# Interface edits in a minibinder against an Ottowia PsbP-domain protein

The starting design was a 68-residue minibinder that laid two helices and a C-terminal loop against a PsbP C-terminal domain-containing protein from Ottowia.

Target sequence, possibly a single domain of the protein: MARSVRRWRAVALWLSACLATAAFAAAPSVPATATFVDKASGVTYDYPASFKLDPEFHGSPVMIGVSDSSMEKGDISFRFLTDPALVPKVDSAADAEQLGAALRARLDAFLRRAQFQRMGSTQLLGRPAADVVYRHILNVASGRPLQLRLVATVIGGKTYFLRCSYPADLAAEYDAVCDAIRDSARLR

Starting binder sequence: RRRRRRRRRGGDRSDDEREEELIEFIREEFDEKRREYKEKHPGVSDSEVYKLALFAFRIFYEPYFEDR

Predicted starting complex, target first:
């Protein structure tokens, strides 16, 4: 296990002290959230309490049974991934743009069924981050387009990705969920 | 592996059948895209093409793509 696991334990004690339930106690009119500690990525984040964790996604929260479309379960999903660093560092919005370009160079070459939509910069894990959006269609009979949004940064030689996927025609709603998860994410 | 599915006779679980079709589509797409990339970039080794394709497919098709 990486040393980040130990730091997560310390952060978990503080989360217990805060009882992440501040969302439970303080905001009856705001949708409730739950906290997930993702051991694989080392990231802790908050997600809508109505979502279910899908064990087949290695513990990542997914919305199960929300869509009654012909899409497979997991069409609406949110999780963190890690990979070796694609760029040396991301310390600025310009670095985030370079990371976004590096992501596109790797992805566009293989996925002609995916269409690049937009790219920008944002914040993730307290750092500048690439925000890259694709639209794609799975081969299954539904044909319903999905939006895939990747928010990524580089810390300690690793690329951290927040991967958000949902039907493109629901993007207004689920972009907001992706934003909330992005803003809640921390390595502590 | 952790994605073990109880197989149903007669296809009464359309969600399971759709998932199997998607997994097979993704596997076929992975092979096709590696071939296409090698054709466009004949100087790139098979090992490098495989690594580049794994990266892209893991991002786009999880959880339906096994990269291990």
């Amino acid at each position: 296990m990486a040393r980040s696991v130990r730091r997560w334990r310390a952060v978990a004690l503080w989360l217990s002290a805060c009882l992440a339930t501040a969302a439970f106690a303080a905001a009856p009119s705001v949708p409730a959230t739950a906290t997930f500690v993702d051991k694989a990525s080392g990231v802790t984040y908050d997600y809508p309490a109505s979502f279910k964790l899908d064990p087949e996604f290695h513990g990542s929260p997914v919305m199960i049974g929300v869509s009654d479309s012909s899409m497979e379960k997991g069409d609406i999903s949110f999780r963190f991934l890690t990979d070796p660093a694609l760029v040396p560092k991301v310390d600025s919005a310009a670095d985030a743009e370079q990371l976004g370009a590096a992501l596109r160079a790797r992805l566009d070459a293989f996925l002609r069924r995916a269409q690049f939509q937009r790219m920008g910069s944002t914040q993730l894990l307290g750092r500048p981050a690439a925000d890259v959006v694709y639209r794609h269609i799975l081969n299954v009979a539904s044909g319903r387009p999905l939006q895939l949004r990747l928010v990524a940064t580089v810390i300690g030689g690793k690329t951290y990705f927040l991967r958000c996927s949902y039907p493109a025609d629901l993007a207004a709603e689920y972009d907001a969920v992706c934003d909330a998860i992005r803003d809640s994410a921390r390595l502590r | 592996r952790r994605r073990r599915r109880r197989r149903r006779r007669g296809g009464d679980r359309s969600d399971d059948e759709r998932e199997e079709e998607l997994i097979e589509f993704i596997r076929e797409e992975f092979d096709e895209k590696r071939r296409e990339y090698k054709e466009k970039h004949p100087g790139v080794s098979d090992s490098e093409v495989y690594k580049l394709a794994l990266f892209a497919f893991r991002i786009f098709y999880e959880p339906y793509f096994e990269d291990r």

Binder helix 2 lay on a hydrophobic surface that included target Leu107, Phe110 and Leu111, while helix 1 presented glutamates to target Arg112 and Arg113. Where helix 2 gave way to the loop, the binder backbone hydrogen-bonded to target Arg163.

All structures were predicted, and the effect of each edit was inferred from a computed assessment of the interface rather than measured. Each round edited the best design so far, called the reference, and edits were carried forward only where stated.

## The C-terminal loop and helix 2

In round 1, the binder carrying E62S was improved in predicted binding relative to the starting design. Binder Glu62, just past helix 2, had formed a salt bridge with target Arg79. Serine hydrogen-bonded to Arg79 instead, kept the backbone bond to target Arg163 and also packed against that residue. A small polar side chain may have fitted better between these arginines. The variant became the reference.

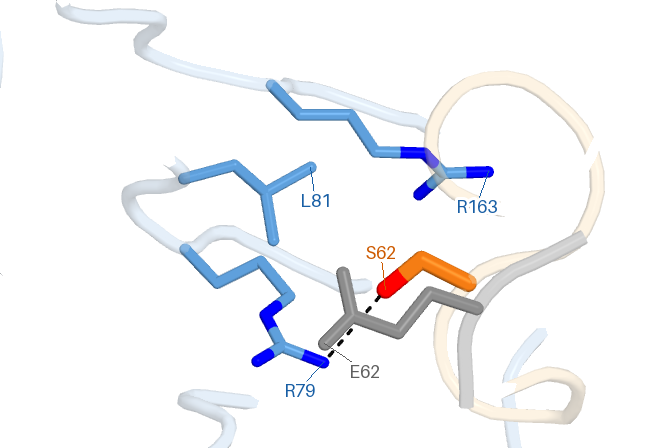
E62S beside target Arg79, Leu81 and Arg163, with the old side chain in gray, the new one in orange and target residues in blue. These views use one predicted model apiece and draw its polar contacts as dashes; only those that persist from model to model count as bonds in the text.

Round 2 assessed L52M with Y64E, and the variant was predicted to bind far less strongly than the reference. In helix 2, Met52 kept the leucine's contact with target Phe110 and added Arg106. In the loop, Tyr64 had rested against target Phe57, Gly74 and Leu138 and hydrogen-bonded to the Lys73 backbone, whereas Glu64 only grazed Lys73. Loss of the ring was the likelier cause, although the edits were not separated.

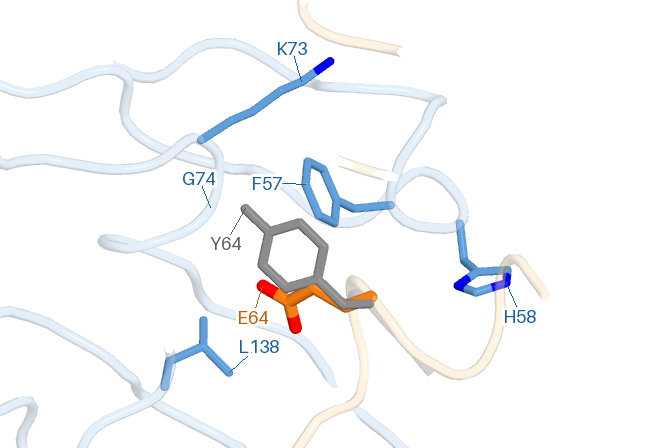
Y64E with target Phe57, His58, Lys73, Gly74 and Leu138.

The round 3 variant, built from the reference with E19Q, E36Y and F55I, was the weaker binder in the prediction. On helix 1, Gln19 gained a hydrogen bond to target His58, but Tyr36 gave up the salt bridge to target Arg112. On helix 2, Phe55 had contacted target Asp83, Leu86, Leu103, Arg106, Leu107 and Phe161, and isoleucine reached only Asp83. Either loss could have outweighed the new bond.

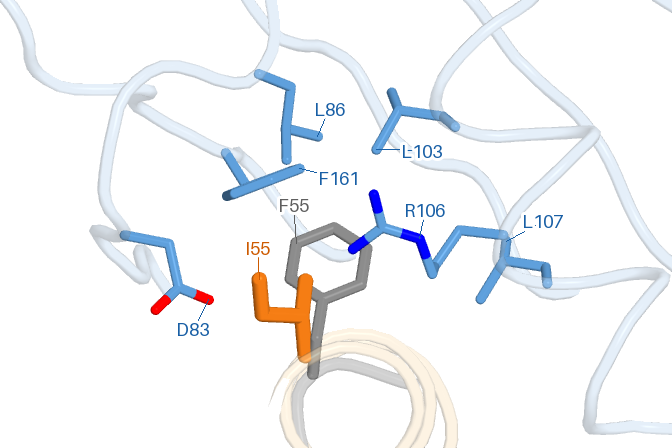
F55I with target Asp83, Leu86, Leu103, Arg106, Leu107 and Phe161.

## Helix 1 beside target Arg112

In round 4, E29P likely made the binder looser than the reference, according to the prediction. Binder Glu29 had formed salt bridges with target Arg112 and Arg113. Proline made no lasting contact, and the bridge from binder Glu36 to Arg112 also disappeared. Besides removing the charge, proline lacks the amide hydrogen needed within a helix and may have distorted this one.

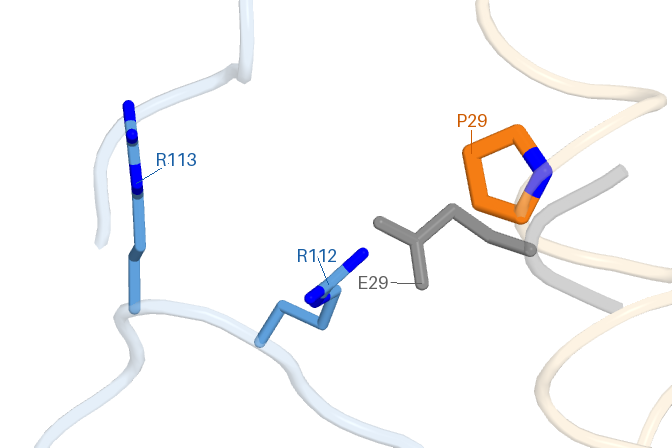
E29P with target Arg112 and Arg113.

Computed binding after E36F and Y37P, in round 5, was sharply reduced. In the reference, binder Glu36 paired with target Arg112, and binder Tyr37 lay against target Ala109 and Phe110. The variant could not be placed reliably on the target, so its contacts were unknown. A lost charge pair, lost aromatic packing and a proline in helix 1 were all plausible causes.

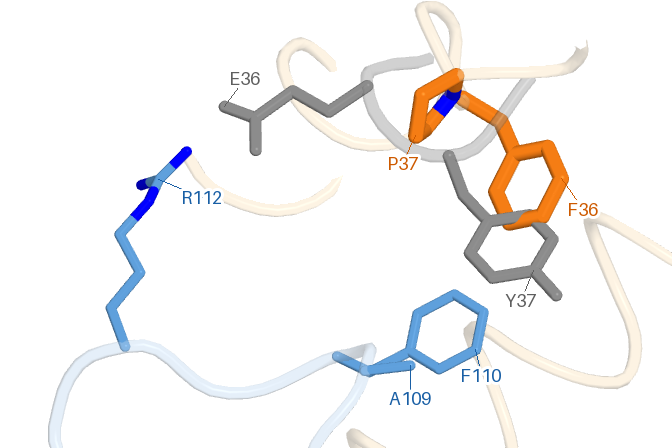
E36F and Y37P, laid onto the earlier design's pose, with target Ala109, Phe110 and Arg112.

## Helix 2 and its surroundings

When F55S and D67E were introduced in round 6, predicted binding improved. Binder Ser55 exchanged the broad packing of phenylalanine for hydrogen bonds to target Asp83 and Arg106. Nearby, binder Ala56 gained contact with Arg106, and binder Phe57 with target Phe110. Loop position 67 had no persistent contact before or after, which pointed to the serine without isolating it. A hydroxyl could engage the charged residues at this site, as the earlier isoleucine could not. Both edits entered the reference.

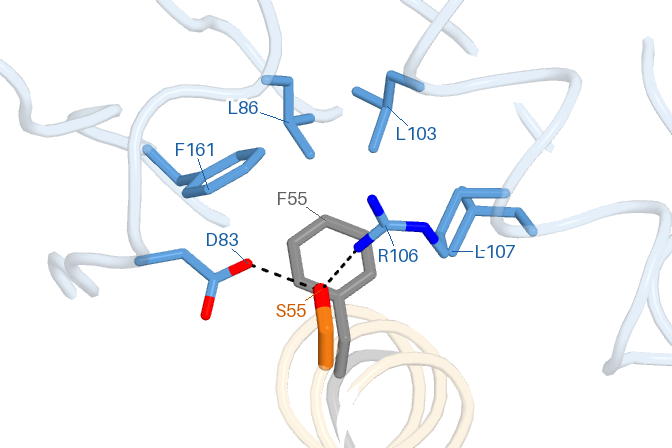
F55S with target Asp83, Leu86, Leu103, Arg106, Leu107 and Phe161.

Carrying R18Y and A53W, the round 7 binder was greatly impaired in modelled binding. On helix 1, Tyr18 lost the salt bridge that arginine had made with target Glu72. On helix 2, Trp53 still met target Phe110, but binder Phe57 lost its contacts with Phe110 and Leu111, and binder Ser62 its backbone bond to target Arg163. The bulky indole may have displaced the helix, though the lost charge pair could also have contributed.

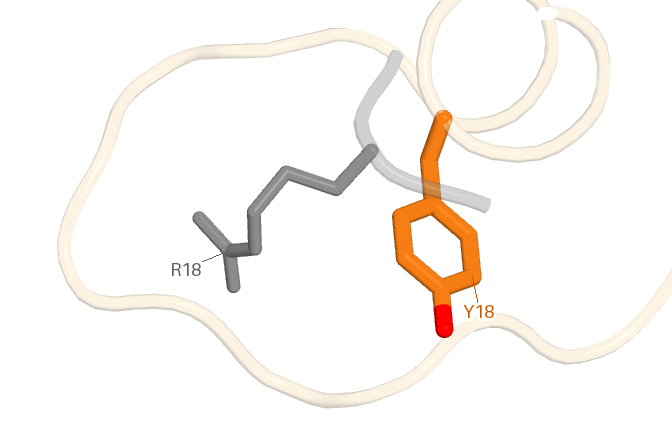
R18Y, with the old binder laid onto the new pose and no target residue close enough to be drawn.

Round 8 assessed I59L alone, and the variant was expected to bind less strongly than the reference. Like isoleucine, binder Leu59 touched target Leu150 and Phe161 and bonded through its backbone to Arg163; it also reached Leu81. Elsewhere, binder Leu52, Ser62 and Tyr64 lost contact with target Arg106, Leu81 and Phe57, respectively. The altered branching may have shifted the fit, but the local contacts did not explain the decline.

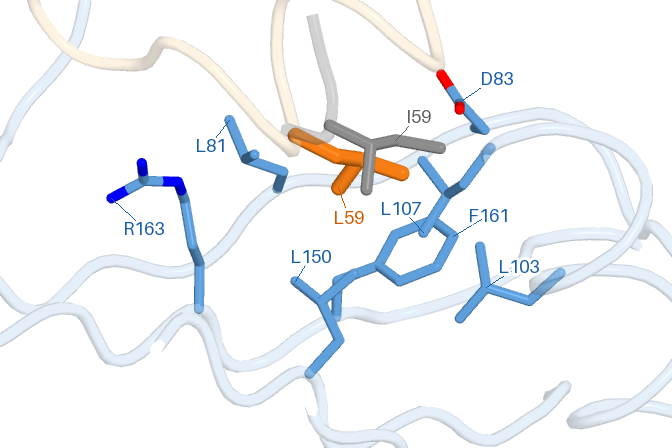
I59L with target residues including Leu81, Leu150, Phe161 and Arg163.

The A56R variant of round 9 was, by prediction, a much weaker binder than the reference. Binder Ala56 had sat against target Arg106 and Phe110, and no dependable arrangement of the complex emerged with arginine there. A long, positive side chain probably lacked room and may have been repelled by Arg106.

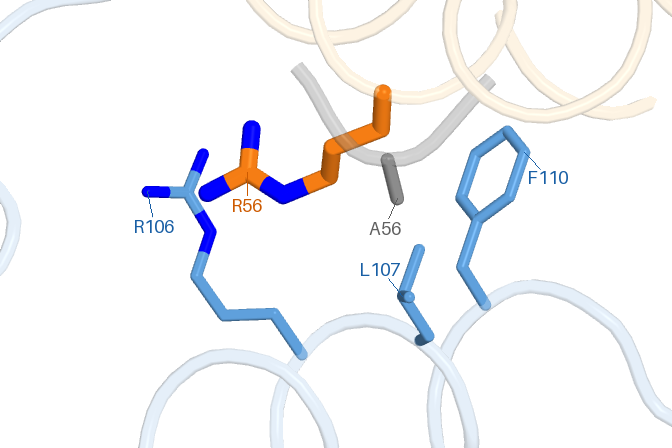
A56R with target Arg106, Leu107 and Phe110.

In round 10, E29G, F60L and Y64N together gave a looser modelled binder. Binder Phe60 had reached target Leu107, Leu111, Ala114, Tyr134, His136 and Leu148; leucine kept only Leu107 and Leu111, along with the backbone bond to Arg163. In the loop, Asn64 merely brushed target Phe57, losing the tyrosine's packing and its hydrogen bond to the target Gly74 backbone. Binder position 29 made only marginal contact before and after, though glycine may have destabilized helix 1. No single edit could be held responsible.

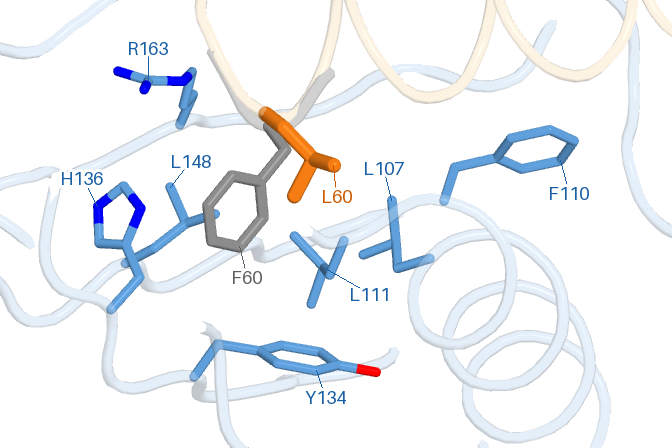
F60L with target residues including Leu107, Leu111, Tyr134, His136 and Leu148.

## Contacts around target Arg163, Phe110 and Asp83

Predicted binding after P63E, in round 11, was reduced. In the binder loop, Glu63 kept the proline's contact with target Phe57 and added a hydrogen bond to Ser77 and a salt bridge to Arg163. However, binder Ser62 lost its backbone bond to Arg163, and binder Tyr64 came away from target Phe57. Proline may have held the loop in a shape worth more than the added polar contacts.

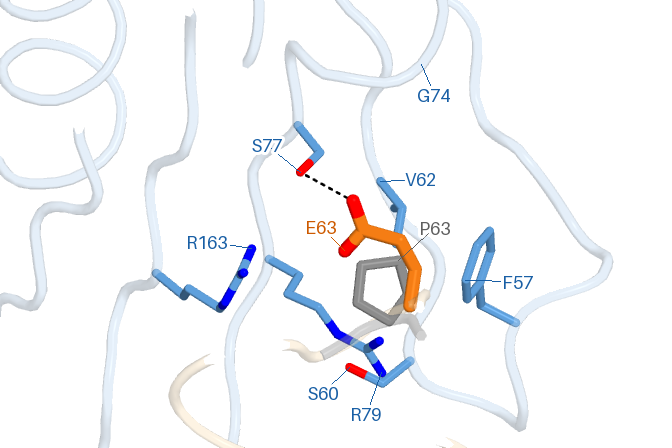
P63E with target residues including Phe57, Ser77, Arg79 and Arg163.

When Y37N was introduced in round 12, computed binding declined steeply. On helix 1, Tyr37 had covered target Ala109 and Phe110. Asparagine still touched Phe110 and hydrogen-bonded to the Ala109 backbone, while a salt bridge between binder Glu66 and target Arg79 was lost. This single edit suggested that a small amide could not replace the broad nonpolar surface of the ring.

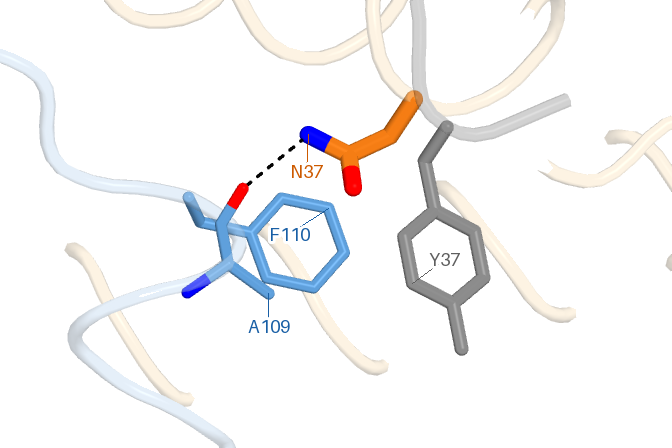
Y37N with target Ala109 and Phe110.

With R58L, the round 13 binder was severely impaired in predicted binding. On helix 2, Arg58 had formed a salt bridge with target Asp83 and a hydrogen bond to the Thr82 backbone. Leucine could make neither and scarcely reached target Leu81, and binder Glu66 again lost its bridge to target Arg79. The site appeared to need the length and charge of arginine.

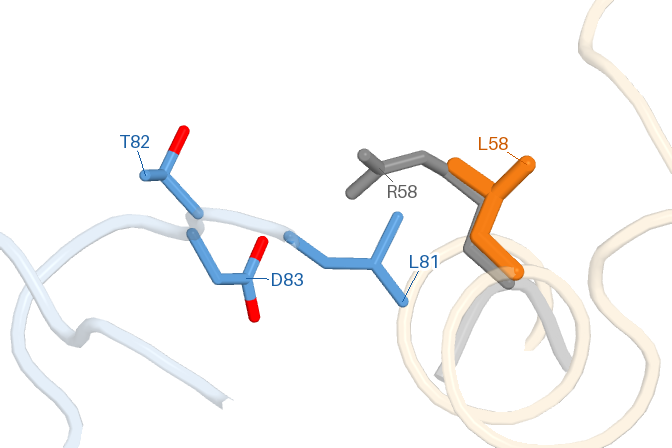
R58L with target Leu81, Thr82 and Asp83.

## The target-facing sides of both helices

Round 14 assessed L22I, and the variant was predicted to bind about as strongly as the reference. Either side chain at this helix 1 position rested on target Leu138, suggesting a contact tolerant of altered branching. The edit was not kept.

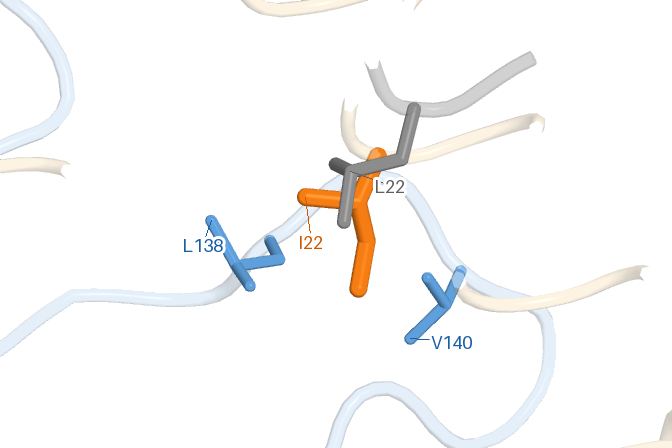
L22I with target Leu138 and Val140.

The round 15 variant, built with K33M and Y61L, was computed to be the weaker binder. On helix 1, Met33 kept contact with target Phe110 and replaced a like-charge approach to Arg112 with packing. On helix 2, Tyr61 had lain against target Leu111 and Leu138, which leucine only skimmed. Loss of the ring may have outweighed any relief of repulsion, but neither edit was tried alone.

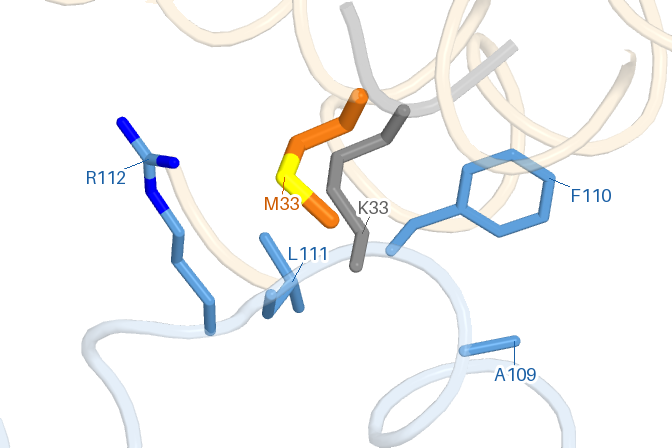
K33M with target Ala109, Phe110, Leu111 and Arg112.

In round 16, E19L and Y37R were predicted to make the binder far looser than the reference. Binder Glu19 had hydrogen-bonded to target His58, and binder Tyr37 had packed against target Ala109 and Phe110. The variant's position on the target was too uncertain to assign contacts. The result matched the other replacements of Tyr37, although E19L may have shared in it.

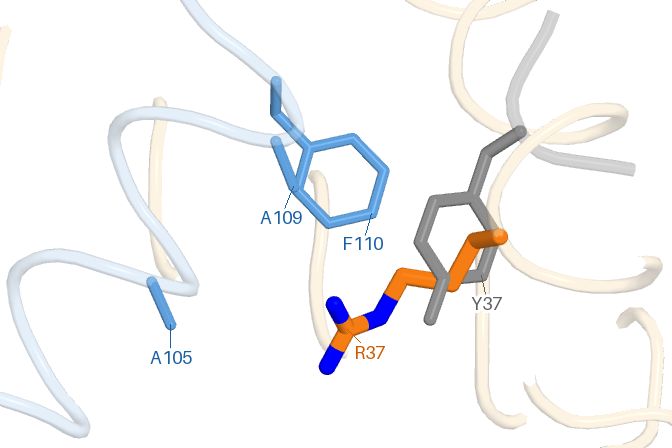
Y37R with target Ala105, Ala109 and Phe110.

Modelled binding after R9K, I59L and F60G, in round 17, was improved. Binder position 9, in the N-terminal loop, made no stable contact with either side chain. Binder Gly60 gave up the phenylalanine's packing but kept the backbone bond to target Arg163 and added one to His136, which binder Tyr61 now also touched. Binder Leu59 reached target Leu107 as well as Leu150 and Phe161.

Removing the side chain at position 60 may have let the backbone approach the target in a way that leucine had not allowed. Because I59L alone had been unfavorable, it either behaved differently beside glycine or was offset by the accompanying edits. All three were carried forward.

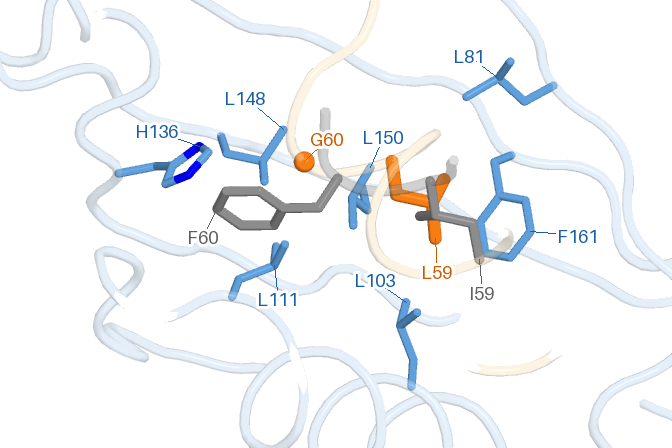
I59L and F60G with target residues including His136, Leu148, Leu150 and Phe161.

## The interface as a whole

The round 17 design was the best overall and was predicted to bind far better than the start. It carried R9K, F55S, I59L, F60G, E62S and D67E.

Final binder sequence: RRRRRRRRKGGDRSDDEREEELIEFIREEFDEKRREYKEKHPGVSDSEVYKLALSAFRLGYSPYFEER

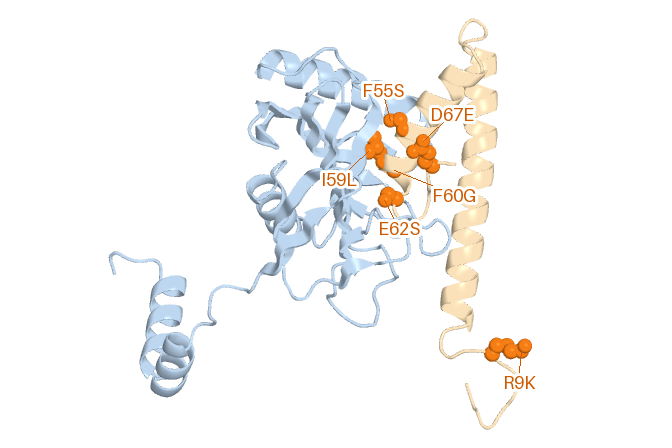
The final complex, with the target in pale blue, the binder in pale orange and side chains that differ from the start as orange spheres.

The predictions favored an interface built on binder helix 2 and supported by helix 1 and the C-terminal loop. Single edits argued most strongly for an aromatic ring at binder position 37 against target Ala109 and Phe110, a small residue at 56 beside target Arg106, and arginine at 58 to pair with target Asp83. They also supported binder Glu29 facing target Arg112 and Arg113, and binder Ser62 and Pro63, which went with intact backbone bonding to target Arg163. Binder position 22 accepted leucine or isoleucine.

With less certainty, combined edits favored a small hydrogen-bonding residue at binder position 55, an aliphatic residue at 59 beside glycine at 60, and retention of Arg18, Glu36, Ala53, Tyr61 and Tyr64. The predictions disfavored proline within helix 1, bulky replacements for the helix 2 alanines, removal of the interface tyrosines, and new side-chain contacts gained at the expense of backbone hydrogen bonds to target Arg163.